Biochemist: The target is UPF0275 protein PM0505 from Pasteurella multocida: MKVLFSYGTYNNRPYKACGVYESDNRENDGVITDYLSTIPDSYADNGFKVLAAVKDPTITREWIDSQAFEALIEHDQIKVGFYLLDDMEEEDIPDDVDERDTDPRFIPRKEFAYLLEKWLDFYHRPITDMNYQEIIDTKDAY

The starting design is a 72-residue minibinder: GRSFRKEAEAMVNYFYTHGAKTLEEAEENLEEVKKLYAEYKAAGGKDPEVEYLLYIAFRSAKRMIEKDKKNQ

A model of the two together, with the target as the first chain:
């Protein structure tokens, strides 16, 4: 897939975004980029321990959950799923959304390592141009 | 004109990259989601994509609140 790194604003607060630019399977790849988005904020080291684990060939199975996603290193792939909430009766939530969708999402581990490394590099740059964009092709991992 | 899709996308992306660190922050984020949802419905909102994005924003905001309940 091709991933777009860019900037946006929410209530005059800047944020850094990664999202699908071009994909043959946007439902799968959109979840992967959403999970990727949550990694730097979910860890005290801004996600570099996750990157080290993904790149470590001696790790064949390890949970790499984020603030909103369950994720697993599983041999040569990364498996990603949504975090399930225990209490959904307190809010007016649309009934047509399947909050328990457990269908697996996958990315090759080598592609994820490459993509995560590029995302962490982008994420830690100071913002100098809100219109800056960067496109990452996960096939460049090979 | 106002684009609820763009606003919901921005909210989700901001919550993904700036997750609540305290219960108070999580409650504030949840109130922002409820407010945007109420405005969307008052404007006659019928876009399933906006409803899905707001559900994702809601789930992200609630994570810290549920985690705090379990730690008590």
């Amino acid at each position: 897939m091709k991933v777009l790194f860019s900037y946006g604003t929410y209530n005059n607060r800047p944020y850094k975004a990664c999202g699908v630019y071009e994909s043959d399977n946007r439902e799968n790849d959109g979840v992967i980029t959403d999970y990727l988005s949550t990694i730097p904020d979910s860890y005290a080291d801004n996600g570099f321990k996750v990157l080290a684990a993904v790149k470590d060939p001696t790790i064949t199975r390890e949970w790499i959950d984020s603030q909103a996603f369950e994720a697993l290193i599983e041999h040569d792939q990364i498996k990603v799923g949504f975090y399930l909430l225990d209490d959904m009766e307190e809010e007016d939530i649309p009934d047509d959304v399947d909050e328990r969708d457990t269908d697996p999402r996958f990315i090759p581990r080598k592609e994820f390592a490459y993509l995560l490394e590029k995302w962490l590099d982008f994420y830690h740059r100071p913002i100098t141009d809100m219109n800056y964009q960067e496109i990452i092709d996960t096939k460049d991992a090979y | 004109g106002r684009s609820f899709r763009k606003e919901a996308e921005a909210m989700v992306n901001y919550f993904y990259t700036h997750g609540a660190k305290t219960l108070e922050e999580a409650e504030e984020n949840l109130e922002e989601v409820k407010k945007l949802y109420a405005e969307y419905k008052a404007a006659g909102g019928k876009d399933p994509e906006v409803e899905y994005l707001l559900y994702i924003a809601f789930r992200s905001a609630k994570r810290m609140i549920e985690k705090d309940k379990k730690n008590q």

Where do they meet?

Structural biologist: Binder helix 1 lies against target Tyr10, Tyr15 and the helix bearing Asp34. Binder helix 3 meets target Phe82, Met88 and Ile93. All structures and effects here are computed from a model of the interface, not measured.

Biochemist: Take Y14F+K34R+Y55W. Binder Tyr14 touches target Tyr10, Arg13 and Tyr15, binder Lys34 in helix 2 has no steady partner, and binder Tyr55 touches target Met88, Ile93 and Val97. Say whether this raises binding.

Structural biologist: It doesn't; predicted binding is flat, so the start remains the parent, the design we build on. Phe14 keeps its contacts, Arg34 pairs with target Asp92, and Trp55 adds target Pro94 and Glu99. Packing lost elsewhere on helix 3 may offset these additions.

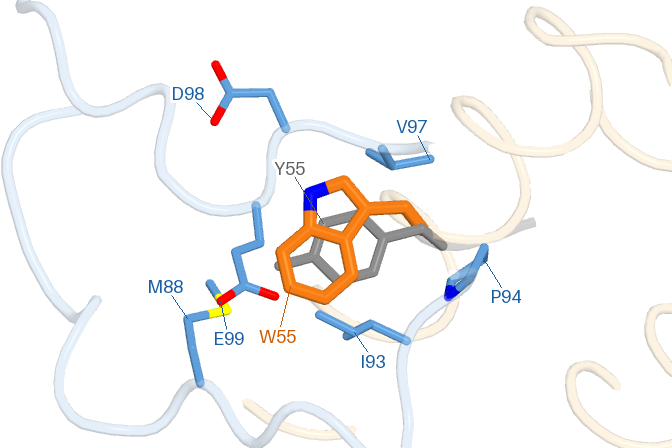
Y55W beside target Met88, Ile93, Pro94 and Val97, with the old side chain gray, the new one orange and target residues blue. These views use one predicted model apiece and draw its polar contacts as dashes; the text counts only contacts that most of the models share.

Biochemist: Binder His18, in a loop, rests on target Tyr15, and binder Arg59 on target Phe82 and Leu85. What's the likely effect of H18N+R59L?

Structural biologist: Likely no real change. The binder shifts, Asn18 only grazes the target, and Leu59 retains target Phe82. Neither original side chain seems essential in this parent.

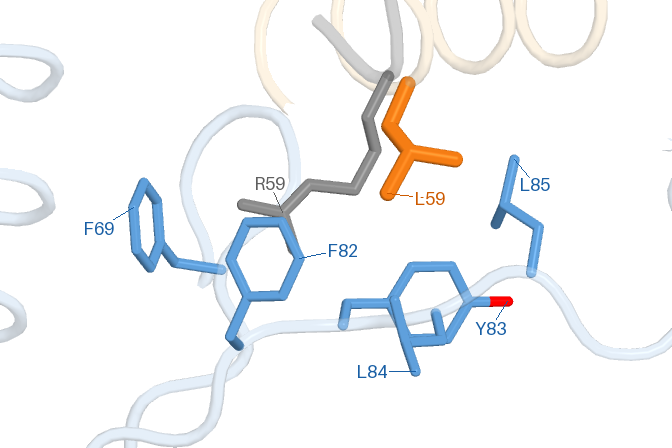
R59L with target Phe82, Tyr83 and Leu85.

Biochemist: Binder Tyr37, in helix 2, touches target Pro94, while binder Tyr14 sits against the target's tyrosines. Does Y14F+Y37R improve recognition?

Structural biologist: No; predicted recognition is unaffected. The binder moves and Arg37 finds no lasting partner. Phe14 packs as before, suggesting that the ring matters more than the hydroxyl.

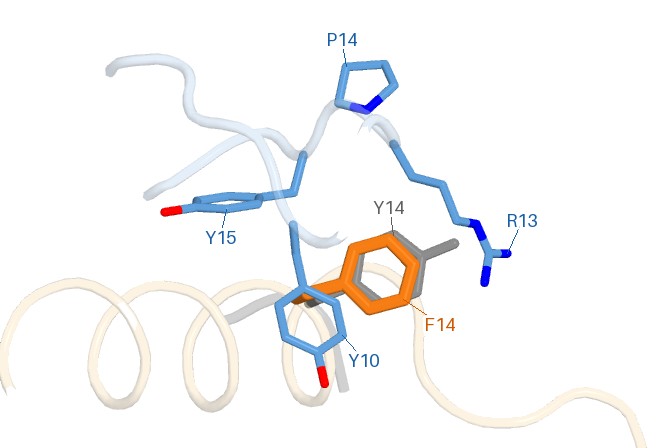
Y14F with target Tyr10, Arg13 and Tyr15.

Biochemist: Y55F+K69Y changes the ring against target Met88, Ile93 and Val97, plus a helix 3 lysine without steady contacts. Its effect on binding?

Structural biologist: Neutral, as modelled. The binder repositions, and Phe55 lies against target Asp98 and Asp101, apparently an even trade. Tyr69 stays unengaged.

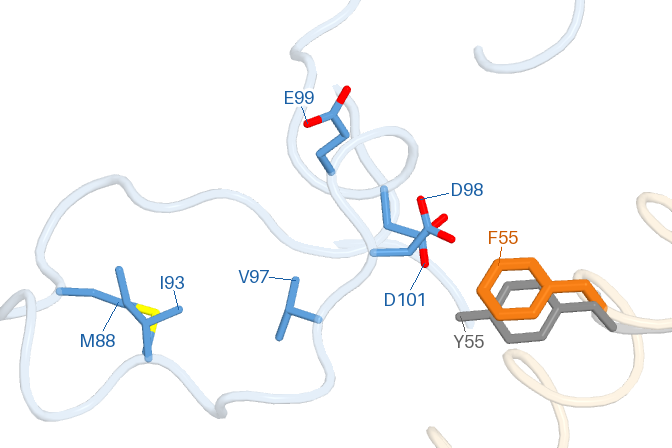
Y55F with target Met88, Ile93, Asp98 and Asp101.

Biochemist: Binder Tyr52, in helix 3, just brushes target Phe82, and binder Tyr37 meets target Pro94. Does Y37R+Y52V make the association less stable?

Structural biologist: No, computed stability is about the same. The binder shifts and neither replacement holds a contact, so both rings look dispensable here.

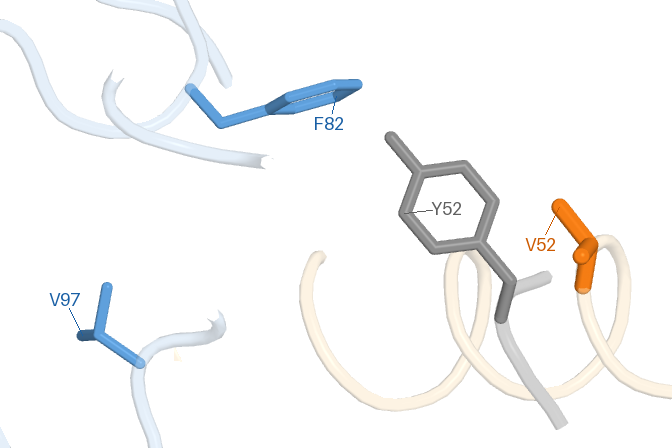
Y52V with target Phe82 and Val97.

Biochemist: Binder Glu32, in helix 2, hydrogen-bonds to target Tyr10. Is binding lower or higher after E32D+Y37Q, which also removes the ring on target Pro94?

Structural biologist: Lower, in the prediction. The shorter Asp32 hardly reaches target Tyr10, Gln37 has no stable partner, and binder Phe15 and Tyr16 lose their backbone hydrogen bonds to target Gln67. Displacement of helix 1 may explain the loss, but neither mutation can be singled out.

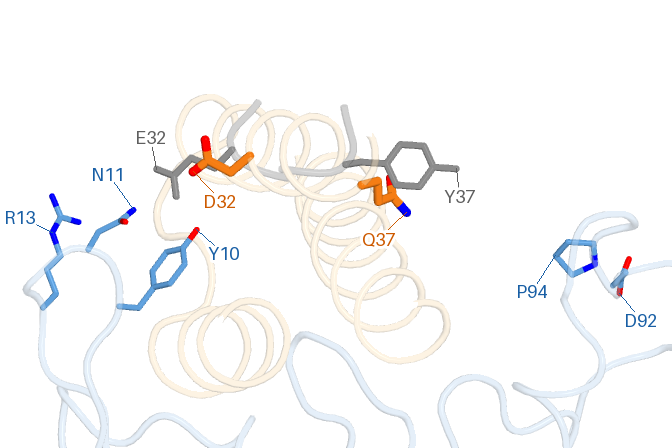
E32D+Y37Q with target Tyr10, Arg13 and Pro94.

Biochemist: Binder Met11, in helix 1, leans on target Tyr10, and binder Lys62, in helix 3, skims target Asp87. Say whether M11F+K62T raises binding.

Structural biologist: It doesn't; it lowers predicted binding sharply. The binder cannot be placed reliably, so there are no contacts to interpret. A rigid ring might not fit where flexible methionine does, but that is conjecture.

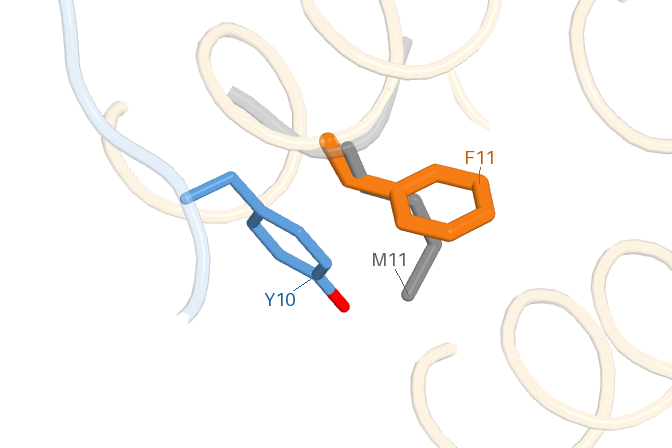
M11F with target Tyr10.

Biochemist: Binder Tyr16 nestles against target Asp34, Ser37, Thr38 and Phe69. Binder Arg63 touches target Tyr83 and hydrogen-bonds to the backbone of target Gln67. What's the likely effect of Y16S+R63T?

Structural biologist: Likely a loss in binding. Ser16 keeps only its backbone bond to target Gln67, and Thr63 touches target Leu85 instead. Both smaller side chains probably lack the reach to cover this surface.

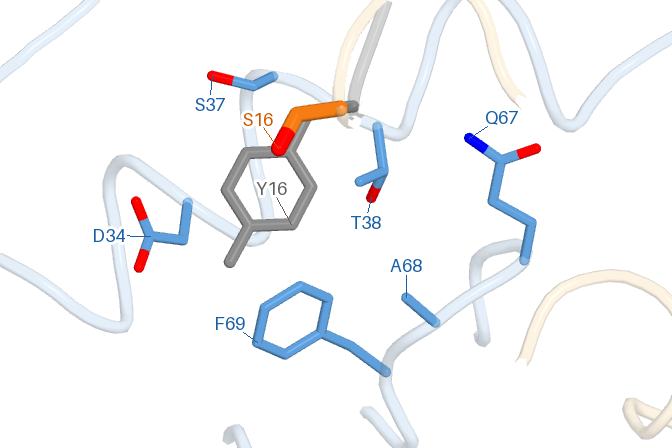
Y16S with target Asp34, Ser37, Thr38 and Phe69.

Biochemist: Binder Asn13 lies on target Tyr15, and binder Phe58 on target Met88 and Ile93. Does N13K+F58Q improve recognition?

Structural biologist: Yes, predicted recognition improves, and this variant becomes the parent. In the shifted complex, Lys13 keeps target Tyr15, hydrogen-bonds to the backbone of target Cys18 and forms a salt bridge with target Asp34. Gln58 has no steady contact. Lysine's length and positive tip plausibly explain the gain, though the mutations aren't separated.

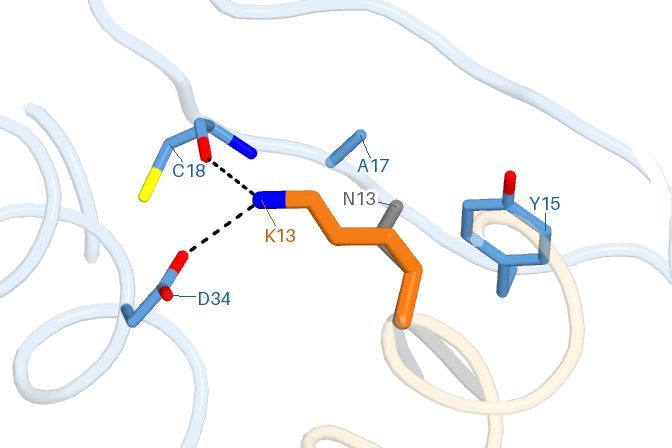
N13K with target Tyr15, Cys18 and Asp34.

Biochemist: In this parent, binder Tyr14 still meets target Tyr10, Arg13 and Tyr15, and binder Lys62 grazes target Asp96. What does Y14F+K62Y do?

Structural biologist: Neutral is the prediction. Phe14 again preserves the ring's packing, and Tyr62 settles on nothing, so little is apparently at stake.

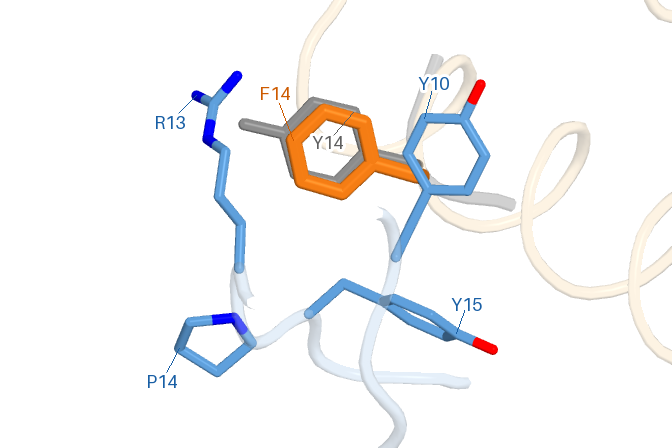
Y14F beside target Tyr10, Arg13, Pro14 and Tyr15.

Biochemist: Binder Tyr52 now touches target Arg100 and hydrogen-bonds to target Asp101. Does Y52F+K62Y, with that same peripheral lysine replaced, destabilize the association?

Structural biologist: No, modelled stability is about the same. Phe52 stays on target Arg100 without the hydrogen bond, which therefore seems to contribute little.

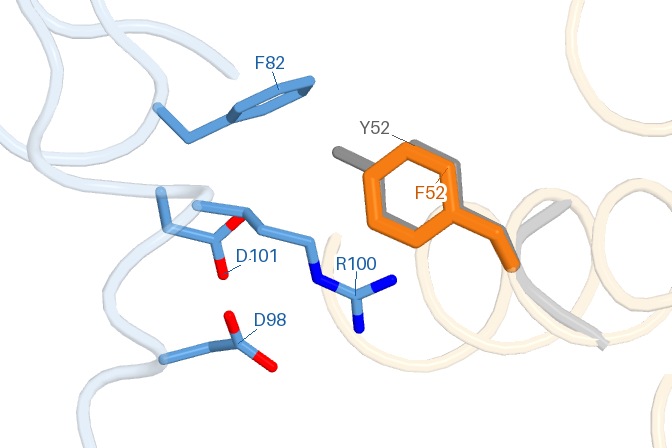
Y52F with target Arg100 and Asp101.

Biochemist: Binder Ile56, in helix 3, rests on target Phe82, and binder Glu32 still bonds to target Tyr10. Is binding lower or higher after E32D+I56K?

Structural biologist: Higher, as computed, and both mutations carry forward. Lys56 keeps target Phe82 and adds a salt bridge to target Asp34, while binder Asp32 gives up the hydrogen bond. Since E32D also appears in a losing variant, the lysine is the likelier contributor, offering hydrocarbon to the ring and charge to the acid, but it isn't tested alone.

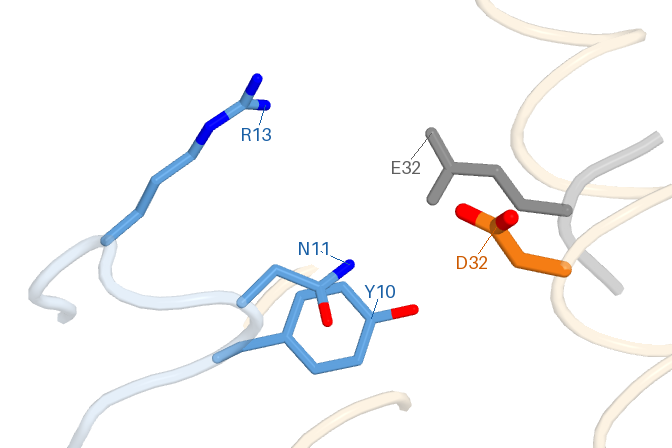
E32D with target Tyr10, Asn11 and Arg13.

Biochemist: Binder Ala10 sits against target Tyr15, and binder Lys70, late in helix 3, forms a salt bridge with target Glu70. Say whether A10S+K70A raises binding.

Structural biologist: It doesn't; predicted binding falls steeply. Ser10 makes only glancing contacts, Ala70 loses the bridge, and binder Lys13 loses its bonds to target Cys18 and Asp34. A polar group in a snug spot and a missing charge could both contribute.

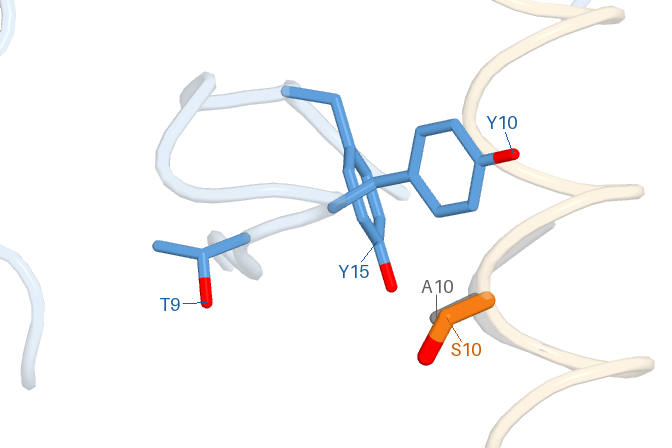
A10S with target Thr9, Tyr10 and Tyr15.

Biochemist: Binder Tyr55 now hydrogen-bonds to target Asp98 and Asp101; binder Tyr14 keeps its usual partners and Lys34 still has none. What's the likely effect of Y14F+K34R+Y55W on this parent?

Structural biologist: Likely a slight gain, making this the parent. Phe14 packs as before, Arg34 is unengaged, and Trp55 spreads across target Phe82, Arg100 and Asp101. The same mutations are neutral in the starting design, so the broad indole may suit these surroundings better.

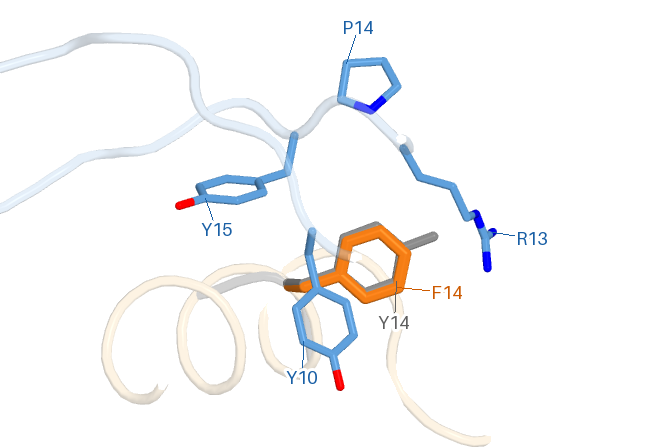
Y14F near target Tyr10, Arg13 and Tyr15.

Biochemist: Binder Gln58 has no regular partner. Binder Arg59 lies on target Phe82, bonds to its backbone and pairs with target Asp101. Does Q58F+R59L improve recognition?

Structural biologist: No, predicted recognition worsens greatly. Phe58 gains no firm contact, Leu59 keeps only the packing, and binder Trp55 and Lys56 leave target Phe82. R59L is tolerated alongside H18N in the starting design, where arginine lacks those polar bonds, so their loss probably matters here.

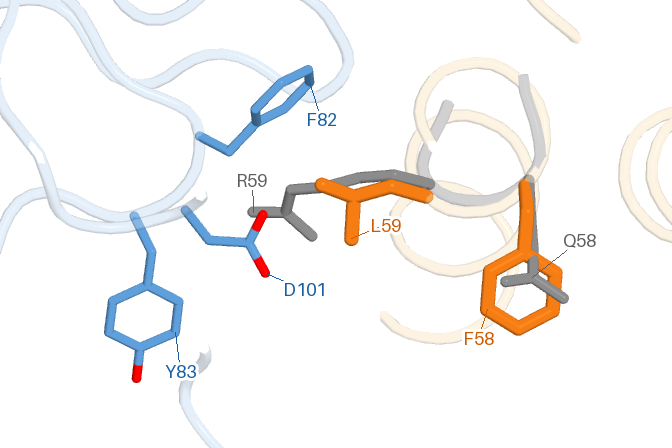
Q58F+R59L with target Phe82, Tyr83 and Asp101.

Biochemist: Which design ranks best overall?

Structural biologist: The one carrying N13K+Y14F+E32D+K34R+Y55W+I56K+F58Q, with a confidently modelled interface and far better predicted binding than the start: GRSFRKEAEAMVKFFYTHGAKTLEEAEENLEDVRKLYAEYKAAGGKDPEVEYLLWKAQRSAKRMIEKDKKNQ

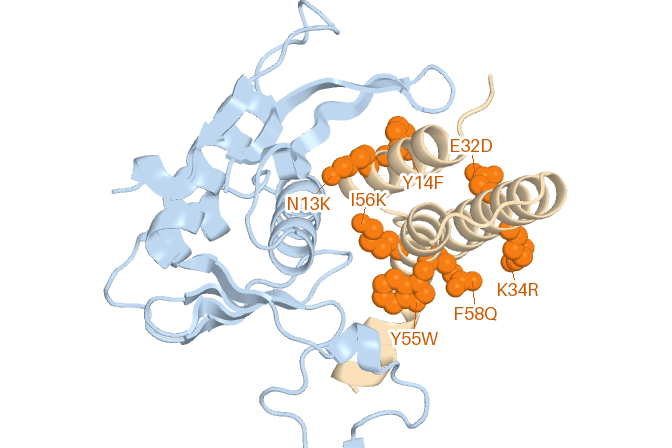
The final complex, with the target pale blue, the binder pale orange and side chains that differ from the start as orange spheres.

Biochemist: What does this target want from a binder?

Structural biologist: The predictions favor ring packing combined with long, positive side chains. On binder helix 1, that means small Ala10 against target Tyr15, flexible Met11 against target Tyr10, either phenylalanine or tyrosine at 14, and Tyr16 against target Thr38 and Phe69. On helix 3, a broad ring at 55 may help slightly.

They favor binder Lys13 and Lys56 for target Asp34, binder Arg59 for target Asp101, and binder Arg63 and Lys70 for target Glu70. Binder Lys21 also pairs with target Asp41, though no variant tests it.

They disfavor variants that strip those charges once paired, shrink position 16, or put serine at 10 or phenylalanine at 11. Because the mutations come in groups, each preference is an inference, and a change tolerated in one parent can be costly in another.